The starting design is an antibody Fv directed at bacterial small ribosomal subunit protein bS16. Nothing here was assayed: the structures and all effects on binding are computed predictions.

Target sequence: MAVRIRMMRMGRKNRPFYRIGAFDAHEERDGMSIENLGTYDPMESNNEKQVTLKRERVDYWLSVGAKPTETVASIFKKLGIAFKK

Starting design: VH: EVQLVQSGAEVKKPGSSVKVSCKASGGTGRNYAISWVRQAPGQGLEWMGVIFPTSGDTNYAQKFQGRVTITADESTSTAYMELSSLRSEDTAVYYCARENLVTLSLDYWGQGTLVTVSS VL: NFMLTQPHSVSESPGKTVTISCTRSSGDIAFYGVQWYQQRPGSAPTTVIYEGTERRSGVPDRFSGSIDSSSNSASLTISGLKTEDEADYYCQSYDFKLDIAVFGGGTKLTVL

The predicted pose of the binder on its target:
């Protein structure tokens, strides 16, 4: 099973909010994550709190070959999280 | 496979309103959103707004804020876009499209609805 | 708000390679992502590339997407051009804070 670490857009009234999760690379249309790994809150004014990650779980998925999308890769790069492309 | 079928072409007078429907069929119907995109004759694509049918939440492009209302009826798998105070510049083909909330791509498009605004 | 700028038109001969650019005016294009759509005359658009570099299922591998963070741009490259590739191409990206989408102005590809 190929795994991608992706951002999922959450529909909230007047409050954008995004989840970061592990997904089966071939189950795009299902929208169900294998595991929730964190959140991105674009409305958070404190830059240190805009992204919340379960770091041990992210590191696990990366260690077993999960690949981030370009959006998530940007987040990981900013946070100093090493990953393979 | 997901299919989106839109209501038929309409001819409207300036100052009136139009309501276009978009009925979805097929597909697993999980996490998705419906966007509305228009295209004036010979022009590019213009995103208008989105609805998340399960919650009813909407977001609109600033240009259309106050004139557009997007709604959905989950029981009939149908989304609606209503544009009020029509002007000749609103003459366009109006598309609905289903967004995949994970890939953020508009993966399934309706056939388009021509709305002509003329006096 | 931001804008996506594309060339108005590009042309190239069959069998050759063409690249269509899409420059985002503000915000890191790699973070906000880019989708590419093909629209043939009289038809609704169809997705070609999502998330900057991923081909949609069924899209020929001669279509590819790339991101250049230094110029804050995305590119759609079509190699081995065929006459059926003649279409309008649109890039699209998001503003996650406003939760809205924006299309580029579109590029008309002519295959001579």

Binder residues carry H: or L: for the heavy or light chain, and target residues have no prefix. Numbering is sequential along each chain.

The Fv surrounds Arg9, with salt bridges from H:Glu99 and L:Asp99 and packing from H:Phe52, H:Leu101 and H:Leu104. L:Phe31 and L:Phe96 cover a patch around Tyr40 and Thr71, while L:Glu51 and L:Glu54 pair with Arg6 and Arg4, respectively.

## Trial 1

The swaps are L:Phe31, L:Tyr94 and L:Phe96, each to Leu. L:Phe31 rests on Tyr40, Thr71, Ser74 and Ile75, L:Tyr94 grazes Arg9, and L:Phe96 touches Met7, Tyr18, Tyr40 and Thr71. Predicted engagement of the target wanes relative to the start. L:Leu94 gains packing and L:Leu96 keeps most contacts, but L:Leu31 packs only against Ile75, suggesting that leucine covers this patch less well.

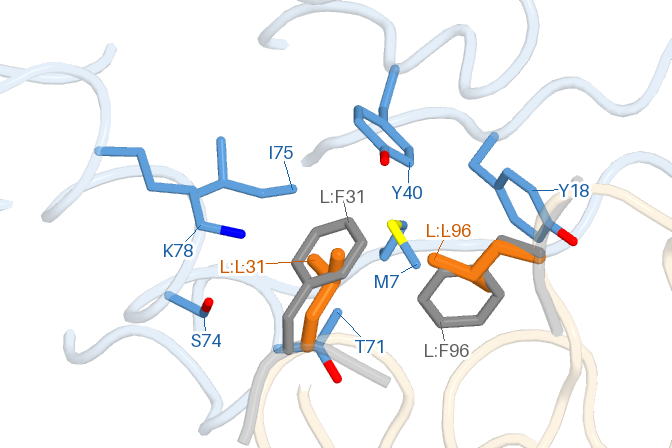
L:Phe96 to Leu and L:Phe31 to Leu near Tyr18, Tyr40 and Thr71, with old side chains gray, new ones orange and target residues blue. Each close-up shows one of several predicted models, with close polar atoms joined by dashes; the text follows the consensus of the predictions, so the two can differ.

## Trial 2

The swaps are H:Arg30 to Tyr, H:Asn31 to Ile and H:Val102 to Tyr. H:Arg30 skims Asp30 and Met32, H:Asn31 meets Met8, and H:Val102 lies against Arg6, Met8 and Phe23. The modelled interface is plausibly far less stable. No reliable pose emerges; tyrosine may crowd the valine's site, but no swap is isolated.

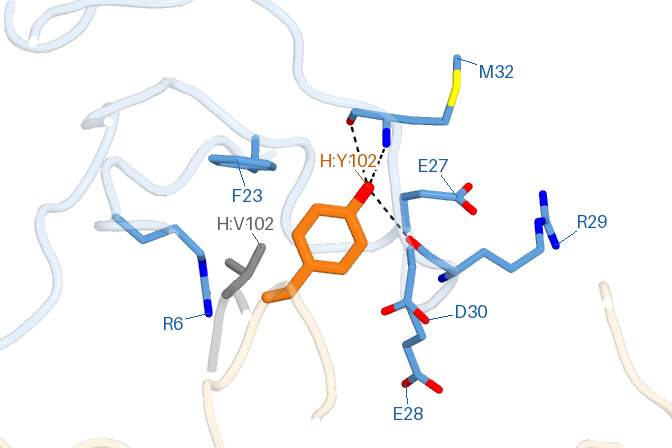
H:Val102 to Tyr near Arg6 and Phe23.

## Trial 3

The swaps are H:Phe52 to Trp, H:Glu99 to Gln and L:Glu51 to Leu. The phenylalanine touches Arg9 and Gly11, and the glutamates pair with Arg9 and Arg6. With these swaps, predicted binding comes out far weaker than for the start. The binder cannot be placed reliably, perhaps because two charge pairs are removed.

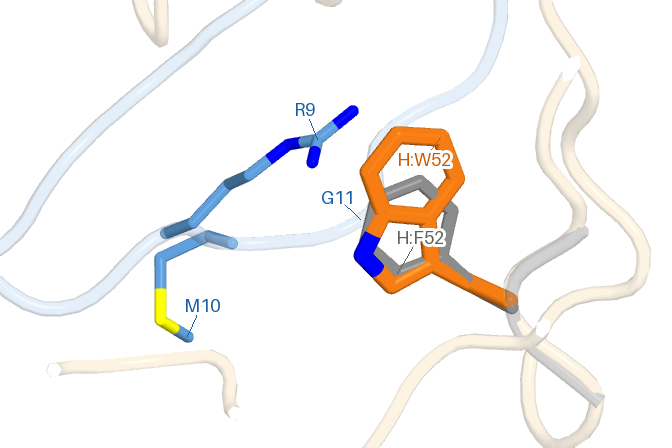
H:Phe52 to Trp near Arg9 and Gly11, overlaid on the earlier pose.

## Trial 4

The swaps are H:Leu101 to Thr, H:Leu104 to Val and L:Asp99 to Leu. All three original residues contact Arg9, and the aspartate also meets Pro16 and Tyr18. Predicted engagement persists about unchanged, and the starting design is retained. L:Leu99 keeps only Pro16 and H:Val104 brushes Met7, but H:Thr101 hydrogen-bonds to Asp30, possibly offsetting the losses.

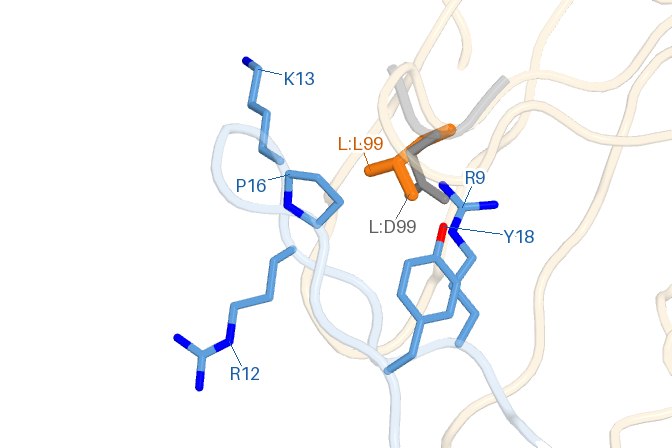
L:Asp99 to Leu near Arg9, Pro16 and Tyr18.

## Trial 5

The swap is H:Thr103 to Ile, at a residue that grazes Arg6. The modelled interface is plausibly far less stable. There is no dependable pose to explain why.

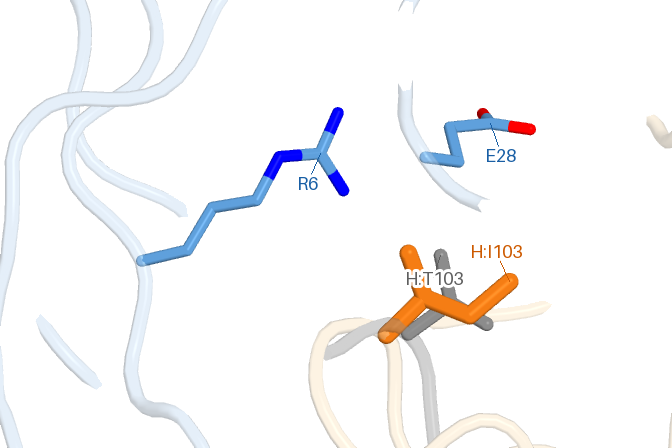
H:Thr103 to Ile near Arg6 and Glu28, overlaid on the earlier pose.

## Trial 6

The swaps are H:Asn100 to Ser, H:Thr103 to Ile and L:Tyr32 to Asn. The asparagine has no lasting contact, the threonine grazes Arg6 and the tyrosine grazes Thr71. Predicted binding comes out stronger than for the start, and all three swaps carry forward.

H:Ser100 hydrogen-bonds to the Arg29 backbone, H:Ile103 packs against that arginine, and H:Asp107 forms a salt bridge with it. L:Asn32 remains marginal, and some packing on Arg6, Arg9 and Arg12 is lost. Since the isoleucine alone fares poorly, its value appears to depend on its companions.

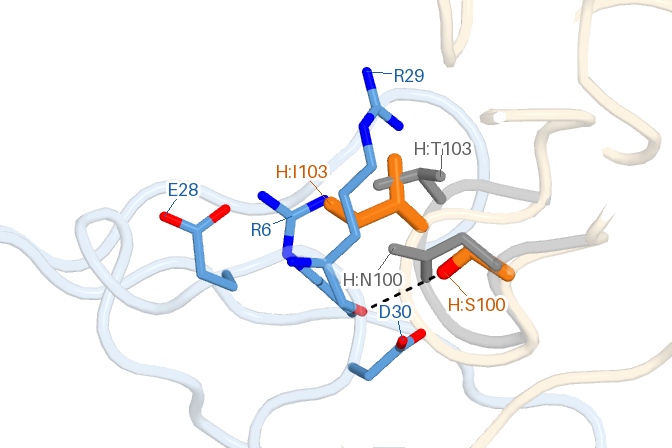
H:Asn100 to Ser and H:Thr103 to Ile near Arg6 and Arg29.

## Trial 7

The swap is L:Arg56 to Pro, replacing a positive charge close to Arg29. Predicted engagement intensifies, making this the best design so far. Proline makes no persistent contact, so the gain probably reflects relief of charge repulsion.

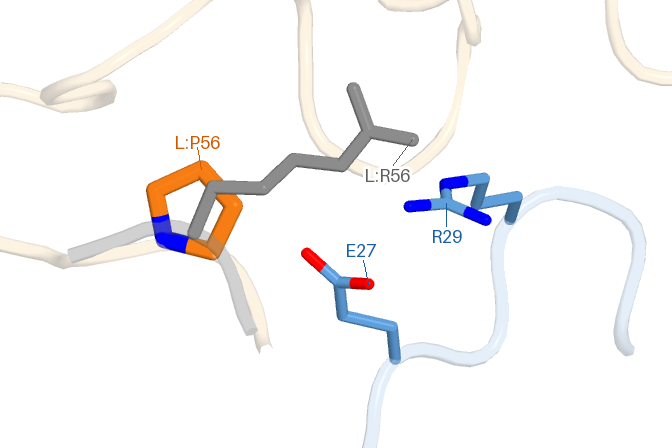
L:Arg56 to Pro near Glu27 and Arg29.

## Trial 8

The swaps are H:Gly29 to Lys, H:Ser100 to Asp and L:Thr53 to Arg. The glycine skims Asp30, the serine bonds to Arg29 and the threonine touches Glu70. The modelled interface is plausibly far less stable. H:Lys29 reaches Arg29 and Asp30, and L:Arg53 pairs with Glu70. However, H:Asp100 disengages, H:Tyr108 loses Arg29 and H:Arg98 loses its salt bridge to Asp30, which likely outweighs those gains.

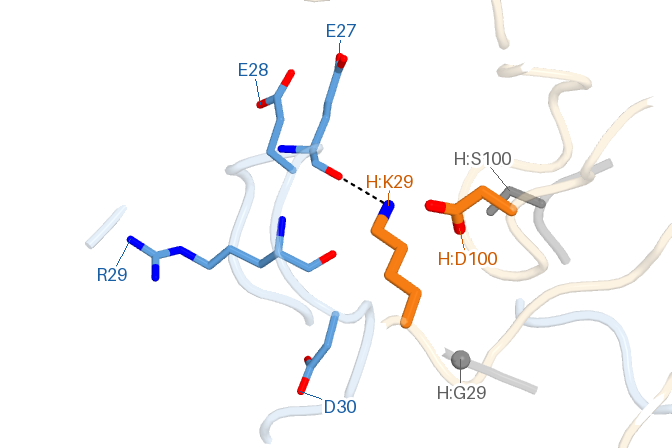
H:Gly29 to Lys and H:Ser100 to Asp near Arg29 and Asp30.

## Trial 9

The swaps are H:Phe52 to Asp, H:Asp57 to Glu and L:Phe31 to Leu. The originals contact Arg9, the Lys13–Asn14 stretch and the Tyr40 patch, respectively. Predicted binding comes out far weaker than for the best design so far. Placement is uncertain, possibly because two aromatic contacts go at once.

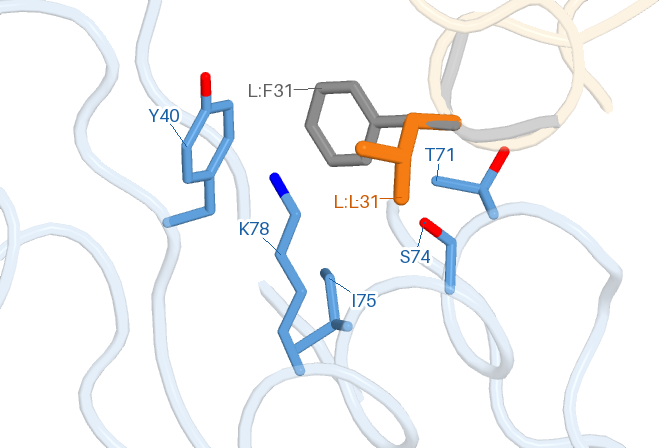
L:Phe31 to Leu near Tyr40 and Ile75, overlaid on the earlier pose.

## Trial 10

The swaps are H:Leu101 to Asp, L:Phe31 to Tyr and L:Pro56 to Ala. The leucine holds Arg9 through packing and a backbone hydrogen bond, the phenylalanine covers the Tyr40 patch, and the proline has no regular partner. Predicted engagement wanes sharply. No trustworthy pose results, so lost leucine packing is only one possible cause.

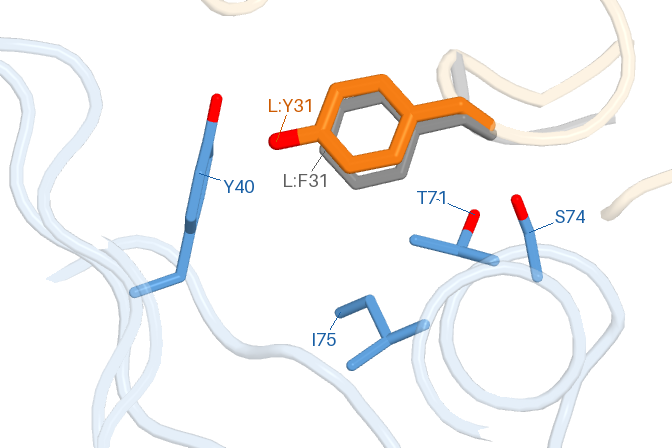
L:Phe31 to Tyr near Tyr40 and Thr71, overlaid on the earlier pose.

## Trial 11

The swap is H:Phe52 to Tyr, adding a hydroxyl to a ring that lies against Arg9. The modelled interface is plausibly far less stable. The binder adopts another pose, with the tyrosine on Lys77 and Lys78, suggesting that the original site accommodates the hydroxyl poorly.

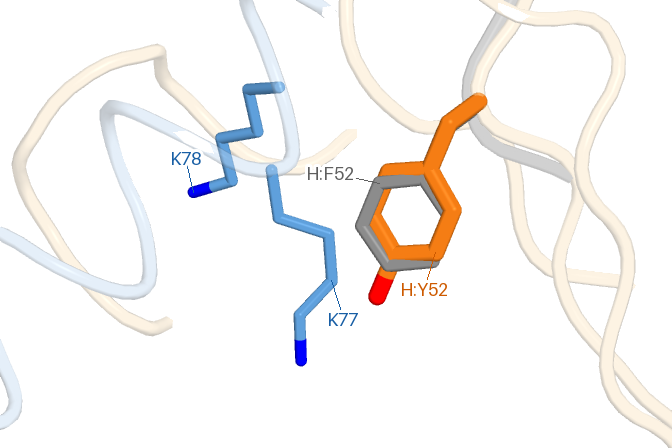
H:Phe52 to Tyr near Lys77 and Lys78, with the old binder overlaid on the variant's pose.

## Trial 12

The swaps are L:Asp28 to Ser, L:Tyr50 to Asn and L:Asp99 to Leu. L:Asp28 hydrogen-bonds to Ser74, L:Tyr50 brushes Arg6 and L:Asp99 pairs with Arg9. Predicted binding comes out far weaker than for the best design so far. The pose is unresolved. L:Leu99 is tolerated in trial 4, so the other swaps or the changed background may matter.

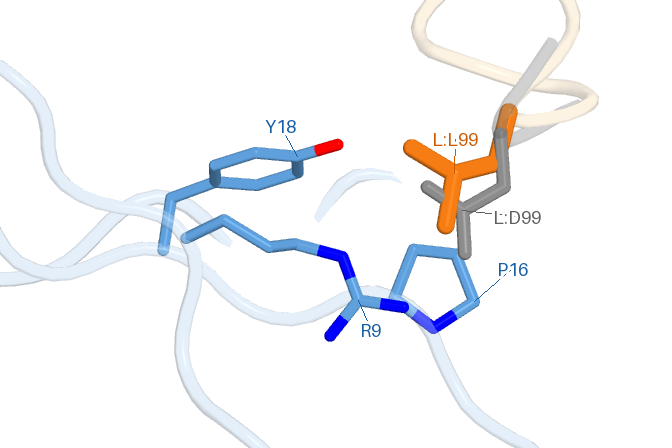
L:Asp99 to Leu near Arg9 and Tyr18, overlaid on the earlier pose.

## Trial 13

The swap is H:Ser100 to Asn, restoring the starting residue where serine bonds to the Arg29 backbone. Predicted engagement wanes sharply. As in trial 5, H:Asn100 together with H:Ile103 yields no reliable pose, suggesting that this loop needs the smaller serine when isoleucine is present.

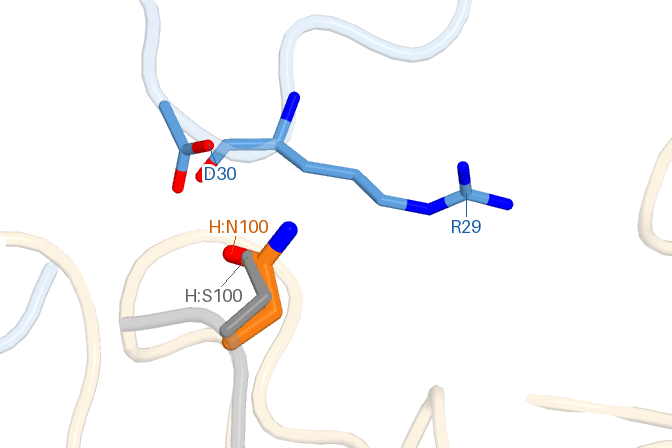
H:Ser100 to Asn near Arg29 and Asp30, overlaid on the earlier pose.

## Trial 14

The swap is L:Phe31 to Ala, removing the ring that meets Tyr40, Thr71 and Ile75. The modelled interface is plausibly less stable. The pose changes and alanine merely grazes Glu70, consistent with the ring serving as a hydrophobic anchor.

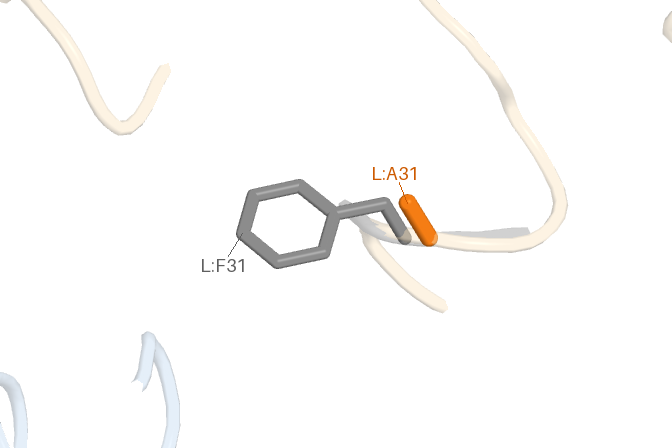
L:Phe31 to Ala, with the old binder overlaid on the variant's pose.

## Trial 15

The swap is H:Phe52 to Asp, putting an acid in place of the ring on Arg9. Predicted binding comes out far weaker than for the best design so far. The binder shifts, and the aspartate finds no lasting partner. Together with the tyrosine result, this suggests a preference for a nonpolar ring, even beside a positive charge.

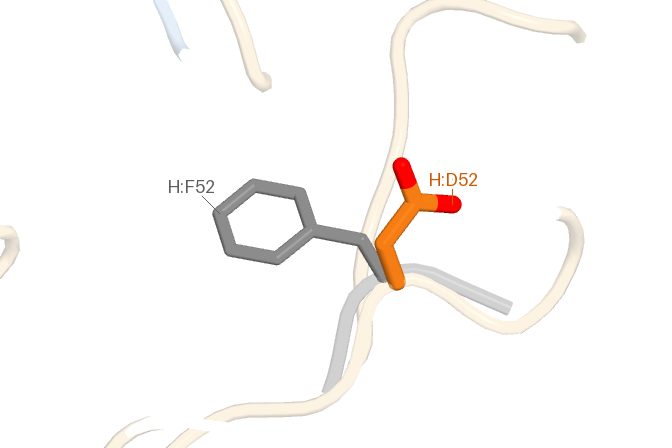
H:Phe52 to Asp, with the old binder overlaid on the variant's pose.

## Trial 16

The swap is L:Tyr50 to Leu, at a framework position in faint contact with Arg6. Predicted engagement wanes sharply. No dependable pose emerges, and so slight a contact does not explain the loss; the tyrosine may support neighbouring loops.

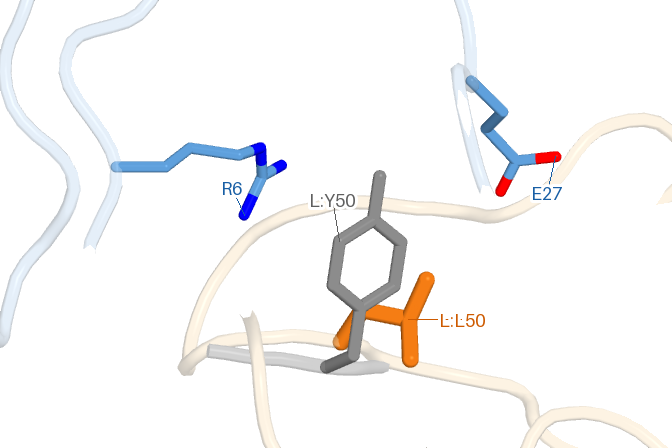
L:Tyr50 to Leu near Arg6 and Glu27, overlaid on the earlier pose.

## Trial 17

The swap is H:Gly29 to Ile, where glycine skims Asp30. The modelled interface is plausibly far less stable. Isoleucine makes no sustained contact, H:Ser100 and H:Tyr108 lose their hydrogen bonds to Arg29, and H:Arg98 loses Asp30. Similar losses accompany lysine in trial 8, so bulk here may disturb the adjacent loop.

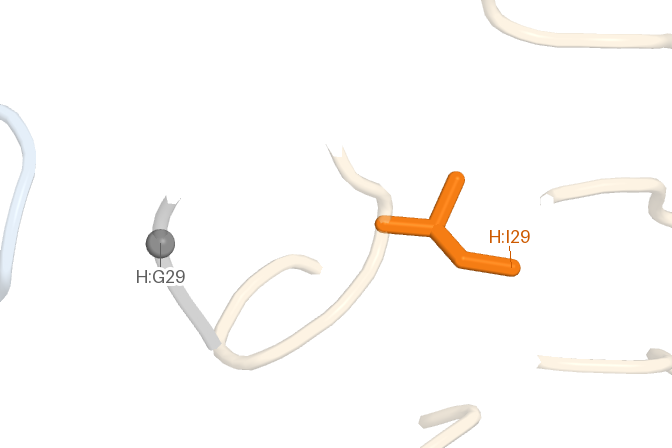
H:Gly29 to Ile, with the old binder overlaid on the variant's pose.

## What the predictions favor

The best design overall comes from trial 7 and is predicted to bind far better than the start. It carries H:Asn100 to Ser, H:Thr103 to Ile, L:Tyr32 to Asn and L:Arg56 to Pro.

Final design: VH: EVQLVQSGAEVKKPGSSVKVSCKASGGTGRNYAISWVRQAPGQGLEWMGVIFPTSGDTNYAQKFQGRVTITADESTSTAYMELSSLRSEDTAVYYCARESLVILSLDYWGQGTLVTVSS VL: NFMLTQPHSVSESPGKTVTISCTRSSGDIAFNGVQWYQQRPGSAPTTVIYEGTERPSGVPDRFSGSIDSSSNSASLTISGLKTEDEADYYCQSYDFKLDIAVFGGGTKLTVL

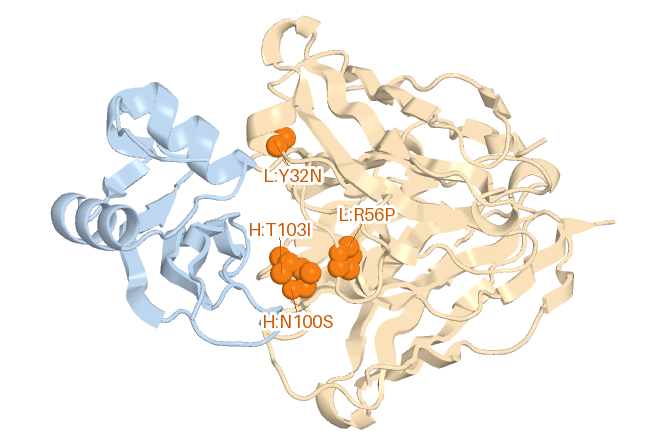
The final complex, with the target pale blue, the binder pale orange and side chains that differ from the start as orange spheres.

The predictions favor surrounding the target's arginines with both nonpolar packing and polar partners. Arg9 takes the ring of H:Phe52, the aliphatic H:Leu101 and the acid L:Asp99, although the last two can be exchanged in one combination. Arg29 takes the small, hydrogen-bonding H:Ser100 alongside H:Ile103, H:Asp107 and H:Tyr108, while H:Arg98 pairs with Asp30. Aromatic L:Phe31 and L:Phe96 cover the surface formed by Met7, Tyr18, Tyr40 and Ile75, and acidic L:Glu54 meets Arg4 and Arg6.

The predictions argue against a positive charge at L:56, polar replacements for H:Phe52, a smaller residue at L:31, and H:Asn100 combined with H:Ile103. They also favor keeping H:Gly29 and L:Tyr50, which appear to matter despite scant contact with the target.